Substitutions in a minibinder against a TrmH family RNA methyltransferase

The surface this binder covers on the TrmH family RNA methyltransferase of Profundicola chukchiensis is mostly helical and rich in methionine, with a tryptophan at one end and a cluster of basic side chains at the other. Every structure here is a model, and each verdict rests on a prediction about the interface, with no affinity measured.

The target sequence: MEYQLEHQEITTQKHPLRLKILVVNLQSPANYGMMIRMAEAMGVEEIIFFSDQFSELTSKMKRSSRAAEKNLKVRFVQDLISEIEVLKKEDFEIIGLEYTSESKDITKLEFNQKAKALICGNEAFGISLEFIKESDYCVHLPMYGKNTSMNVVMATSIALWEMIH

The starting binder, 83 residues long: DEEIREFLKEMAEILLEFFEEAKKEGMSPEEREDFKEMFRSLLELFKKHGDDDGEEIEDQFRKALEELFKDDGDNEDDVEDLQ

Predicted complex (target, then binder):
């Protein structure tokens, strides 16, 4: 009986990709602020921050002269692992943005239309092993830096762009 | 390639707007370093994906970086690394 939805015609049209970002302990308000602005521009539906410094958006993070209350939800949580487990139950694909021995070149992957949550890490330490373990897989960007590491917001932006296109 | 270039232009406009807001409020040394990293990263992305030139945006990025390095007392050599 599960076969027949009244909207079987939806198989002829693609649905919008559902995207969330999980952020592990960014340090600078500037990176928080830019992450939020990027996520809004890319149609991300929710950012979930774990932070040991901040429990809410500060004025420096908000600094926008525009209303930023589009469709983007922003939350701060104390236990990001629990949030990941909820997302898995909601059938989100969990992808870690981290260069590991097992990570995949993101430009060589083909992404489906399923809901996705991207985990991005701290400016200094990336994502920890526990988040790597909770991910369905990790991806990396092919060599963008020569002598400097790429800013985390920009790396996340490119990763999301690859997942959408 | 044109889609990613258009995306990068949009990100650049957002970054420049955010930078101007931060300048009005004053930036900590840590914030200045983060903006430097953002501009450098996005400029590198433009260079790798631009077979045409977002020269106007690259010029704006170079000016922003020059301001950031001047405020920190950094010399001009750091700015040249962005070519």
């Amino acid at each position: 009986m599960e076969y027949q939805l009244e909207h079987q015609e939806i198989t002829t049209q693609k649905h919008p990709l559902r995207l969330k970002i999980l952020v592990v302990n960014l340090q600078s308000p500037a990176n928080y602020g830019m992450m939020i602005r990027m996520a809004e521009a890319m149609g991300v539906e929710e950012i979930i921050f774990f932070s040991d410094q901040f429990s809410e958006l500060t004025s420096k993070m908000k600094r926008s002269s525009r209303a930023a209350e589009k469709n983007l939800k922003v939350r701060f949580v104390q236990d990001l692992i629990s949030e990941i487990e909820v997302l898995k139950k909601e059938d989100f694909e969990i992808i870690g943005l981290e260069y590991t021995s097992e990570s995949k070149d993101i430009t060589k992957l083909e992404f489906n239309q399923k809901a996705k949550a991207l985990i991005c890490g701290n400016e200094a330490f990336g994502i920890s092993l526990e988040f790597i373990k909770e991910s369905d897989y990790c991806v990396h960007l092919p060599m963008y830096g020569k002598n400097t590491s790429m800013n985390v917001v920009m790396a996340t932006s490119i990763a999301l762009w690859e997942m959408i296109h | 390639d044109e889609e990613i270039r258009e995306f990068l232009k949009e990100m650049a406009e957002i970054l420049l707007e955010f930078f101007e807001e931060a300048k009005k409020e004053g930036m900590s040394p840590e914030e200045r370093e983060d903006f430097k990293e953002m501009f450098r990263s996005l400029l590198e992305l433009f260079k790798k994906h631009g077979d045409d030139d977002g020269e106007e945006i690259e010029d704006q990025f170079r000016k922003a970086l020059e301001e950031l390095f001047k405020d920190d007392g950094d010399n001009e050599d750091d700015v040249e690394d962005l070519q």

Two binder helices make the contact. On the first, I4 and F7 lie against target W161, while M11, I14, L15 and F18 run across the region around target M34 and M38. On the second, binder M38, S41, L42 and L45 follow target M150, N151, M154 and I158. Binder E21, E25 and E31 face target R37, R63 and K60. Each candidate is compared with the parent sequence, meaning the best design so far.

Owing to E10->F/E31->R/L45->F, the modelled complex weakens sharply. On the first helix, F10 gains contact with target R37, M38 and A41. On the second, R31 abandons the glutamate's salt bridges to target K60 and R63, and F45 keeps target I158 but leaves M150. The binder also shifts. Turning a positive charge toward a basic patch is a likely cost, though it is not tested alone.

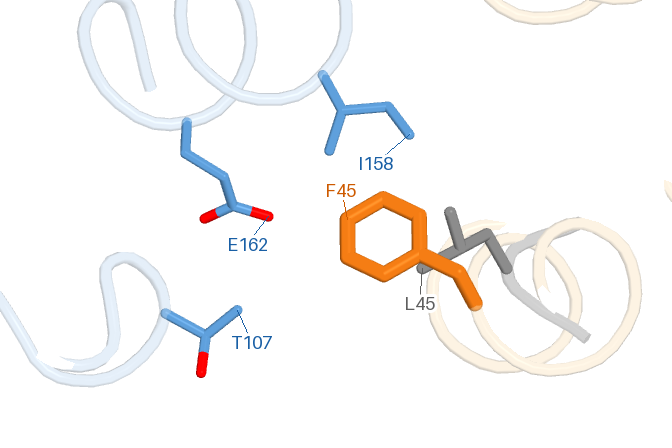
L45->F near target T107, I158 and E162, with the old binder overlaid on the new pose, the old side chain gray, the new one orange and target residues blue. Throughout, dashed lines are the polar contacts of just the one model drawn; only those that persist from model to model count as bonds in the text.

Introducing E25->D/E30->N/D34->I/M38->Q into the binder greatly lowers its predicted affinity, and no reliable pose emerges. In the parent sequence, binder M38 nestles among target A30, N31, M34, N151 and M154, where a polar amide is probably a poor replacement. The other substitutions disturb E25's salt bridge to target R63 and the contacts of E30 and D34 with target S28.

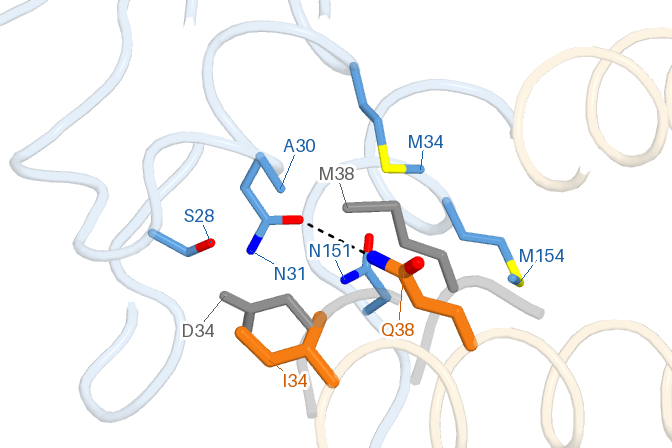
M38->Q and D34->I with target S28, A30, N31, M34, N151 and M154.

The E3->D/E30->L/L42->N variant, set against the parent sequence, is predicted to be a much weaker binder. D3 remains peripheral, and L30 loses target S28. N42 still reaches target M154, but binder M38 no longer does. Asparagine is polar and a poor helix former, so it may loosen this hydrophobic part of the second helix.

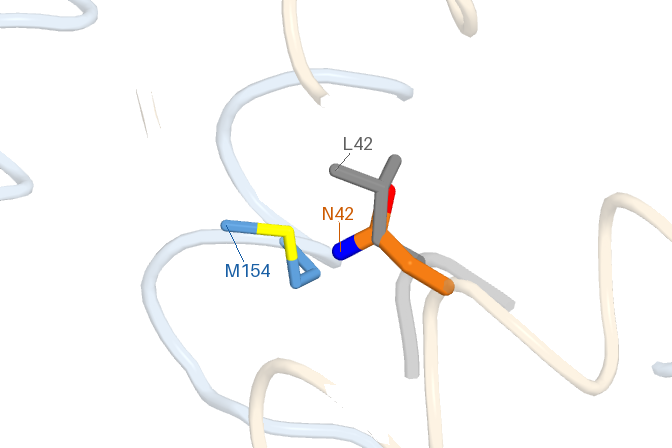
L42->N beside target M154.

With E31->R/E37->K/S41->M/L42->P, the computed complex weakens severely and has no dependable geometry. Proline replaces the leucine against target M154 and probably distorts the second helix. Next door, methionine adds bulk where serine sits close enough to hydrogen bond to the backbone of target N151. Both glutamates also reverse charge, including the one paired with target K60 and R63.

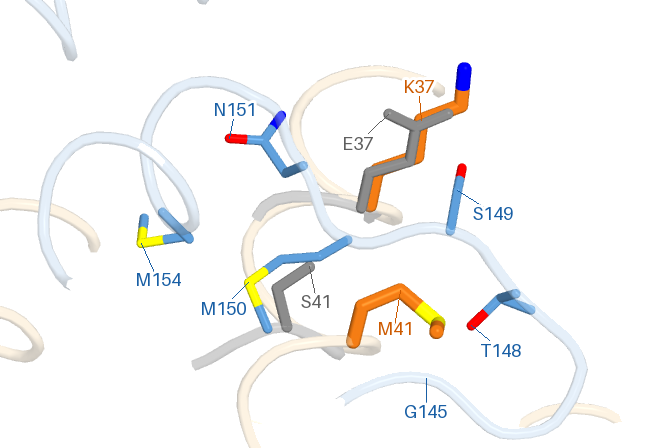
S41->M and E37->K overlaid on the earlier pose, near target T148, S149, M150, N151 and M154.

Putting E3->R/I4->L/E17->G into the first helix lowers the expected affinity steeply. R3 and L4 both lie against target W161, G17 gives up only a glancing contact with target R66, and binder L42 parts from target M154. These modest differences hardly explain the drop, although glycine in mid-helix could destabilize the binder itself.

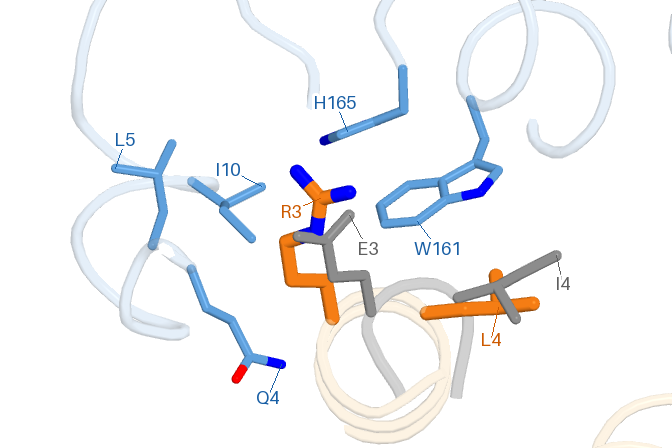
E3->R and I4->L with target Q4, L5, I10, W161 and H165.

The I14->Y/E21->I/E25->T/E31->S variant is modelled as a far weaker binder than the parent sequence, with no trustworthy placement. It strips away the glutamates that pair with target R37, R63 and K60, presumably leaving that basic cluster uncompensated. Tyrosine may also be too bulky for the spot where I14 meets target M34 and R37.

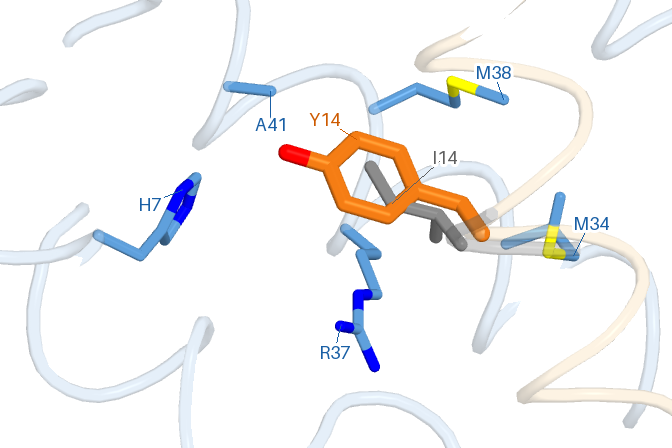
I14->Y among target H7, M34, R37, M38 and A41.

As a result of L8->I/F18->E/E25->Q/S41->P, the predicted complex weakens greatly. E18 trades the ring's broad contact around target A30 and G33 for salt bridges to R37 and R66 and a hydrogen bond to S64. Q25 loses target R63, and I8 makes no lasting contact. P41, lacking both a hydroxyl and a backbone NH, loses the hydrogen bond to target N151. The binder shifts, and the new charge pairs evidently cannot offset the combined changes.

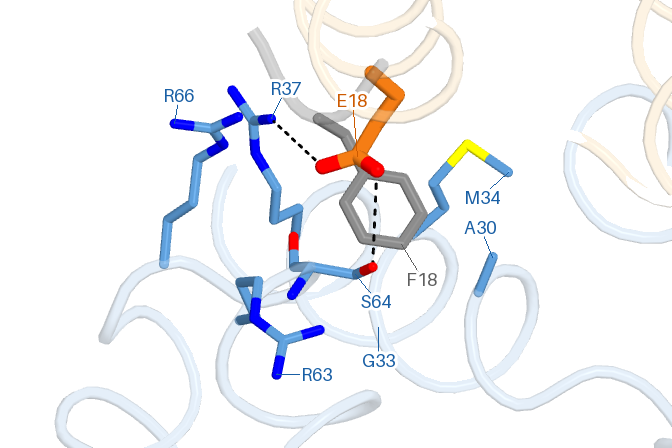
F18->E with target A30, G33, M34, R37, R63, S64 and R66.

Introducing F7->Y/E17->I/F18->V/E31->R cuts the computed affinity drastically, leaving the pose uncertain. Tyrosine brings a hydroxyl to the largely nonpolar site at target M42, S157 and W161. Valine is probably too short to cover what F18 covers around target M34, and it offers no polar contacts in return. The acids near target R66 and K60 disappear too.

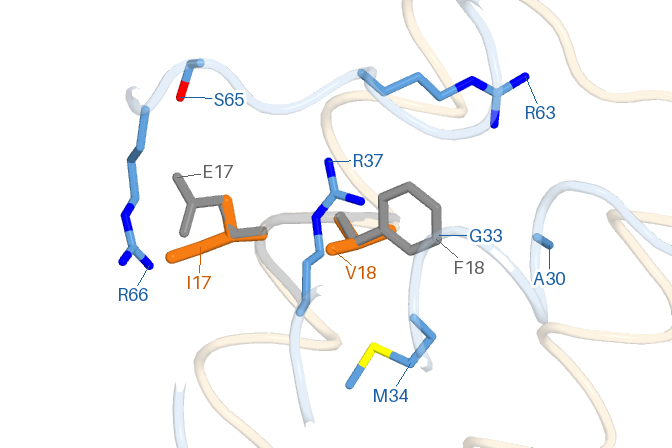
F18->V and E17->I overlaid on the earlier pose, with target A30, G33, M34, R37, R63 and R66.

The E17->S/E44->Q/H49->Y variant is predicted to bind about as well as the parent sequence. S17 drops a marginal contact with target R66. On the second helix, two previously idle positions reach a target loop: Q44 hydrogen bonds to T148, and Y49 both rests on Y144 and hydrogen bonds to it. Such rim contacts may gain little over contact with water, and the substitutions are not kept.

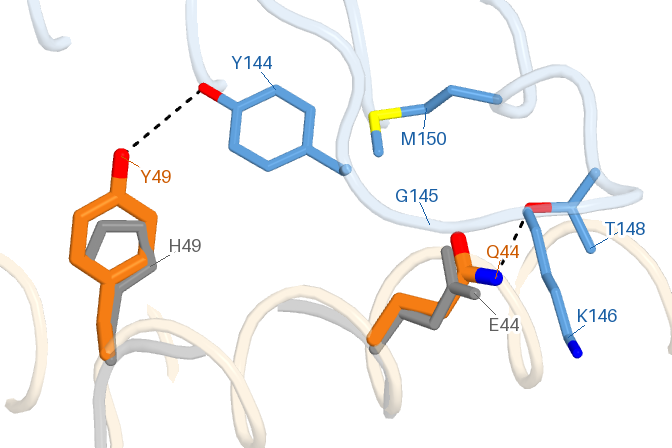
E44->Q and H49->Y beside target Y144, G145, K146, T148 and M150.

Owing to M11->R/E17->L/D34->N/K48->A, the modelled complex weakens markedly and cannot be positioned with confidence. Binder M11 lies against target M38 and S157, so arginine would push a charge into a mostly hydrophobic area. That seems the likeliest problem, since E17 and K48 only graze the target and asparagine could in principle keep D34's hydrogen bond to target S28.

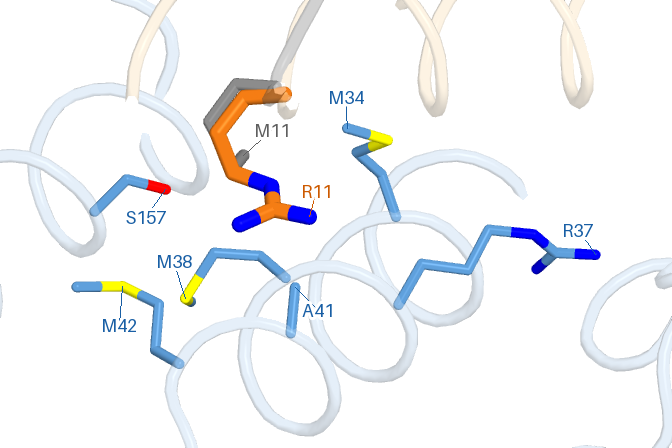
M11->R overlaid on the earlier pose, among target M34, R37, M38, A41, M42 and S157.

Bringing M11->L/I14->L/E21->D/D34->A into the binder raises its predicted affinity. L11 keeps target S157 and exchanges target M38 for M154, while L14 picks up target M38 alongside M34 and R37. D21 leaves target R63 but bridges both R37 and R66. A34 gives up the hydrogen bond to target S28. Leucine and alanine favor helices, and the leucines may fit the methionine surface more snugly, but no single substitution can take the credit. All four enter the new parent sequence.

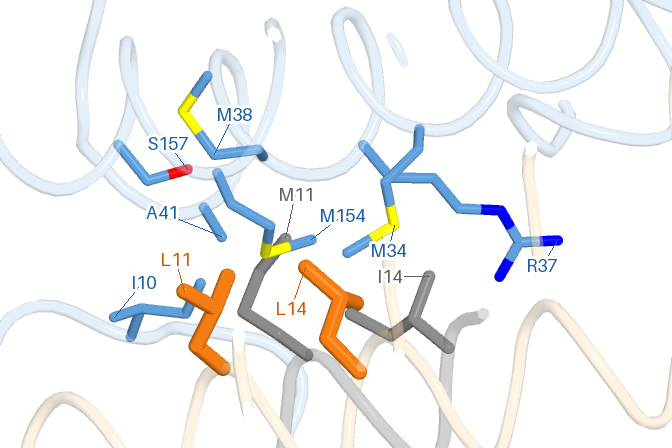
I14->L and M11->L with target M34, R37, M38, A41, M154 and S157.

The E13->L/D21->T/E31->K/E37->F variant, set against this new parent sequence, is expected to bind far more weakly, and its placement is unresolved. Threonine removes the charge that pairs with target R37 and R66, and lysine puts a like charge opposite target K60. Binder E13 and E37 only brush the target, so the basic cluster is the more plausible source of trouble.

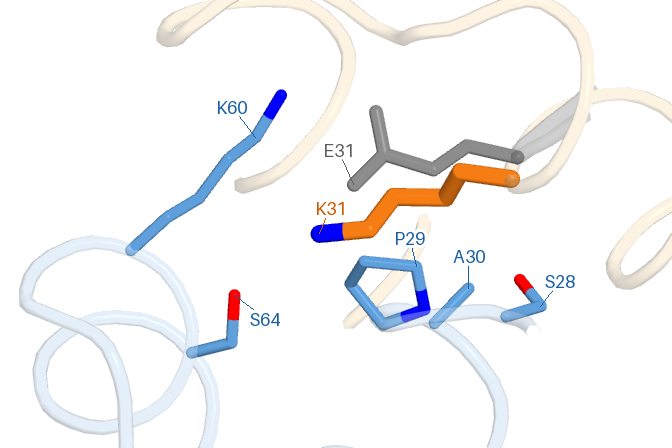
E31->K overlaid on the earlier pose, near target S28, P29, A30, K60 and S64.

Through E3->L/E17->D/M27->L/E31->M, the computed complex weakens greatly and lacks a credible pose. Binder E3 and the loop residue M27 are marginal contacts, whereas E17 now pairs with target R66 and E31 with target K60. Methionine might preserve E31's contact with target A30 but cannot form its salt bridge, which suggests that avoiding repulsion is not enough here.

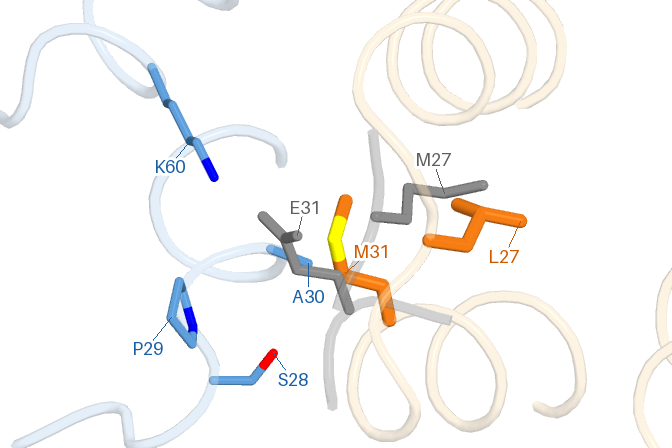
E31->M and M27->L with target S28, P29, A30 and K60.

Introducing E13->S/E20->R/D21->E/E37->I sharply lowers the predicted affinity, with no settled binding mode. Binder positions 13, 20 and 37 have little or no target contact beforehand, and glutamate at 21 is the residue the starting design uses. The contacts therefore explain little, though R20 might repel target R37 and R66 or compete for the neighboring acids.

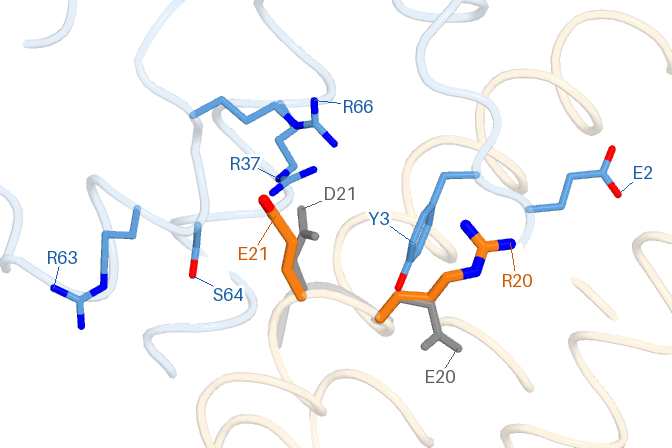
D21->E and E20->R overlaid on the earlier pose, near target R37, R63, S64 and R66.

The I4->F/E17->D/F18->E/S41->D variant is modelled as roughly equivalent to the parent sequence. F4 stays on target W161, while the shorter D17 loses the salt bridge to target R66. E18 gives up target A30 and G33 but pairs with R37 and R63 and hydrogen bonds to S64. D41 retains serine's contacts, and binder E37 gains a hydrogen bond to target N151. Glutamate at 18 is thus tolerated in this setting, perhaps because polar contacts replace the ring's packing. The parent sequence stays unchanged.

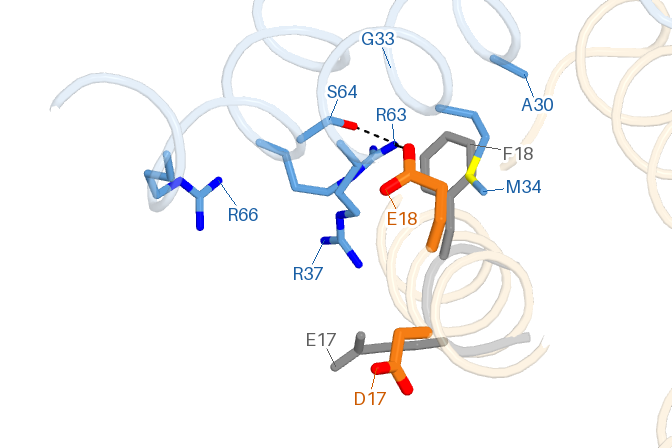
F18->E and E17->D with target A30, G33, M34, R37, R63, S64 and R66.

Owing to L8->V/E10->M/L45->H, the predicted complex weakens substantially. V8 loses a light touch on target I158, and M10 leaves target I10 and only skims A41. H45 keeps target I158 but loses M143 and M150, while binder E31 and F35 come away from target A30. As with phenylalanine earlier, a flat ring may suit this site less well than leucine, although both candidates also alter position 10.

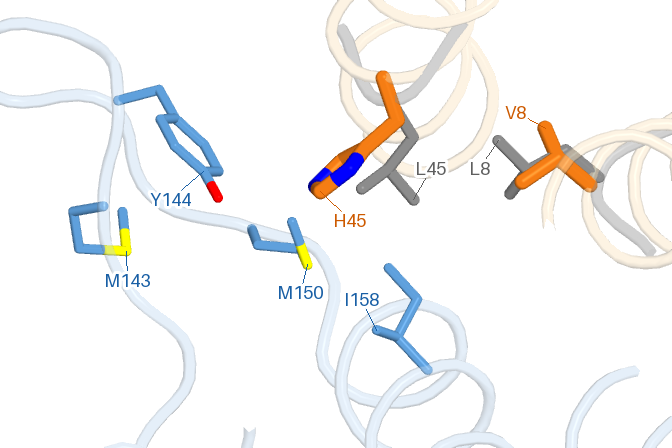
L45->H and L8->V with target M143, Y144, M150 and I158.

Introducing I4->F/E30->Q/S41->D into the binder raises its computed affinity. F4 offers an aromatic partner for target W161, and Q30 settles onto target S28, which glutamate only grazes in the parent sequence. D41 keeps target M150, M154 and the hydrogen bond to the N151 backbone. Binder E37 again hydrogen bonds to target N151, and binder E25 and E31 reach target K60 and P29 respectively, although L11 loses target M154 and L45 loses target M150. F4 and D41 also appear in the earlier, roughly equivalent candidate, so the gain could reflect Q30, the retention of E17 and F18, or both. All three substitutions are kept.

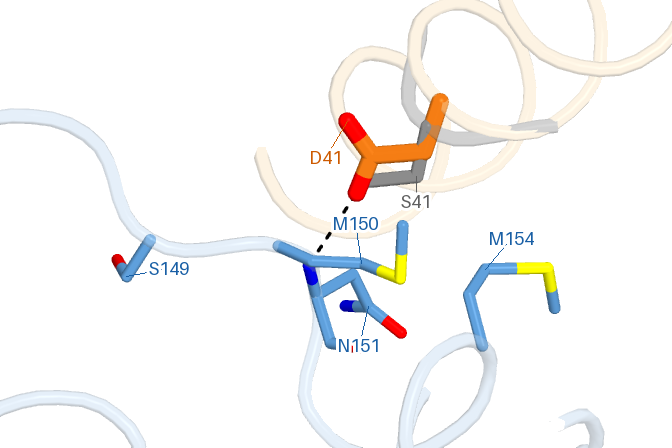
S41->D beside target S149, M150, N151 and M154.

That candidate is the best of the run. It is predicted to bind better than the start, has a confidently modelled interface, and carries I4->F/M11->L/I14->L/E21->D/E30->Q/D34->A/S41->D.

Its sequence: DEEFREFLKELAELLLEFFEDAKKEGMSPQEREAFKEMFRDLLELFKKHGDDDGEEIEDQFRKALEELFKDDGDNEDDVEDLQ

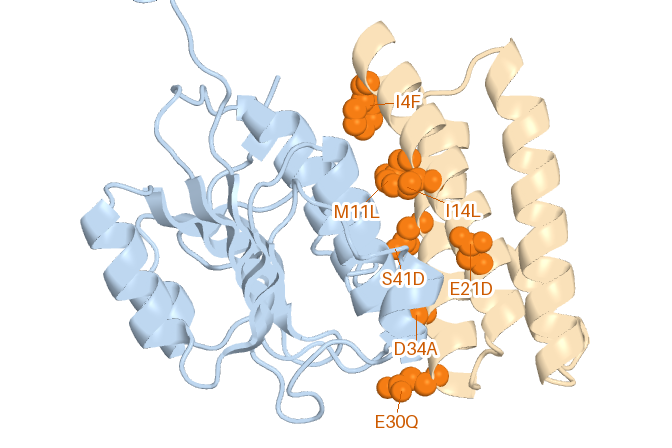
The whole final complex, with the target pale blue, the binder pale orange and side chains that differ from the start as orange spheres.

Because the substitutions come in groups, the preferences at individual positions remain inferences. The predictions favor a hydrophobic stripe along both binder helices: phenylalanines at 4 and 7 against target W161, leucines at 11, 14 and 15 over target S157, M38 and M34, and binder M38, L42 and L45 along target M34, M154 and I158. Phenylalanine at 18 covers target A30 through R37, though glutamate can serve there in some company.

Around that stripe, the models favor acids facing the target's basic cluster, with binder E17 and D21 at R37 and R66, E25 at R63, and E31 at K60. Every candidate that alters 25 or 31 fares much worse, whereas 17 is more forgiving. A small polar residue at binder 41, serine or aspartate, suits the backbone of target N151, and glutamine at 30 and alanine at 34 fit near target S28.

The predictions argue against positive charge opposite the basic cluster, charged or polar replacements at binder 11, 38 and 42, rings at 45, and proline or glycine within the contact helices. Extra contacts at the rim bring no evident gain.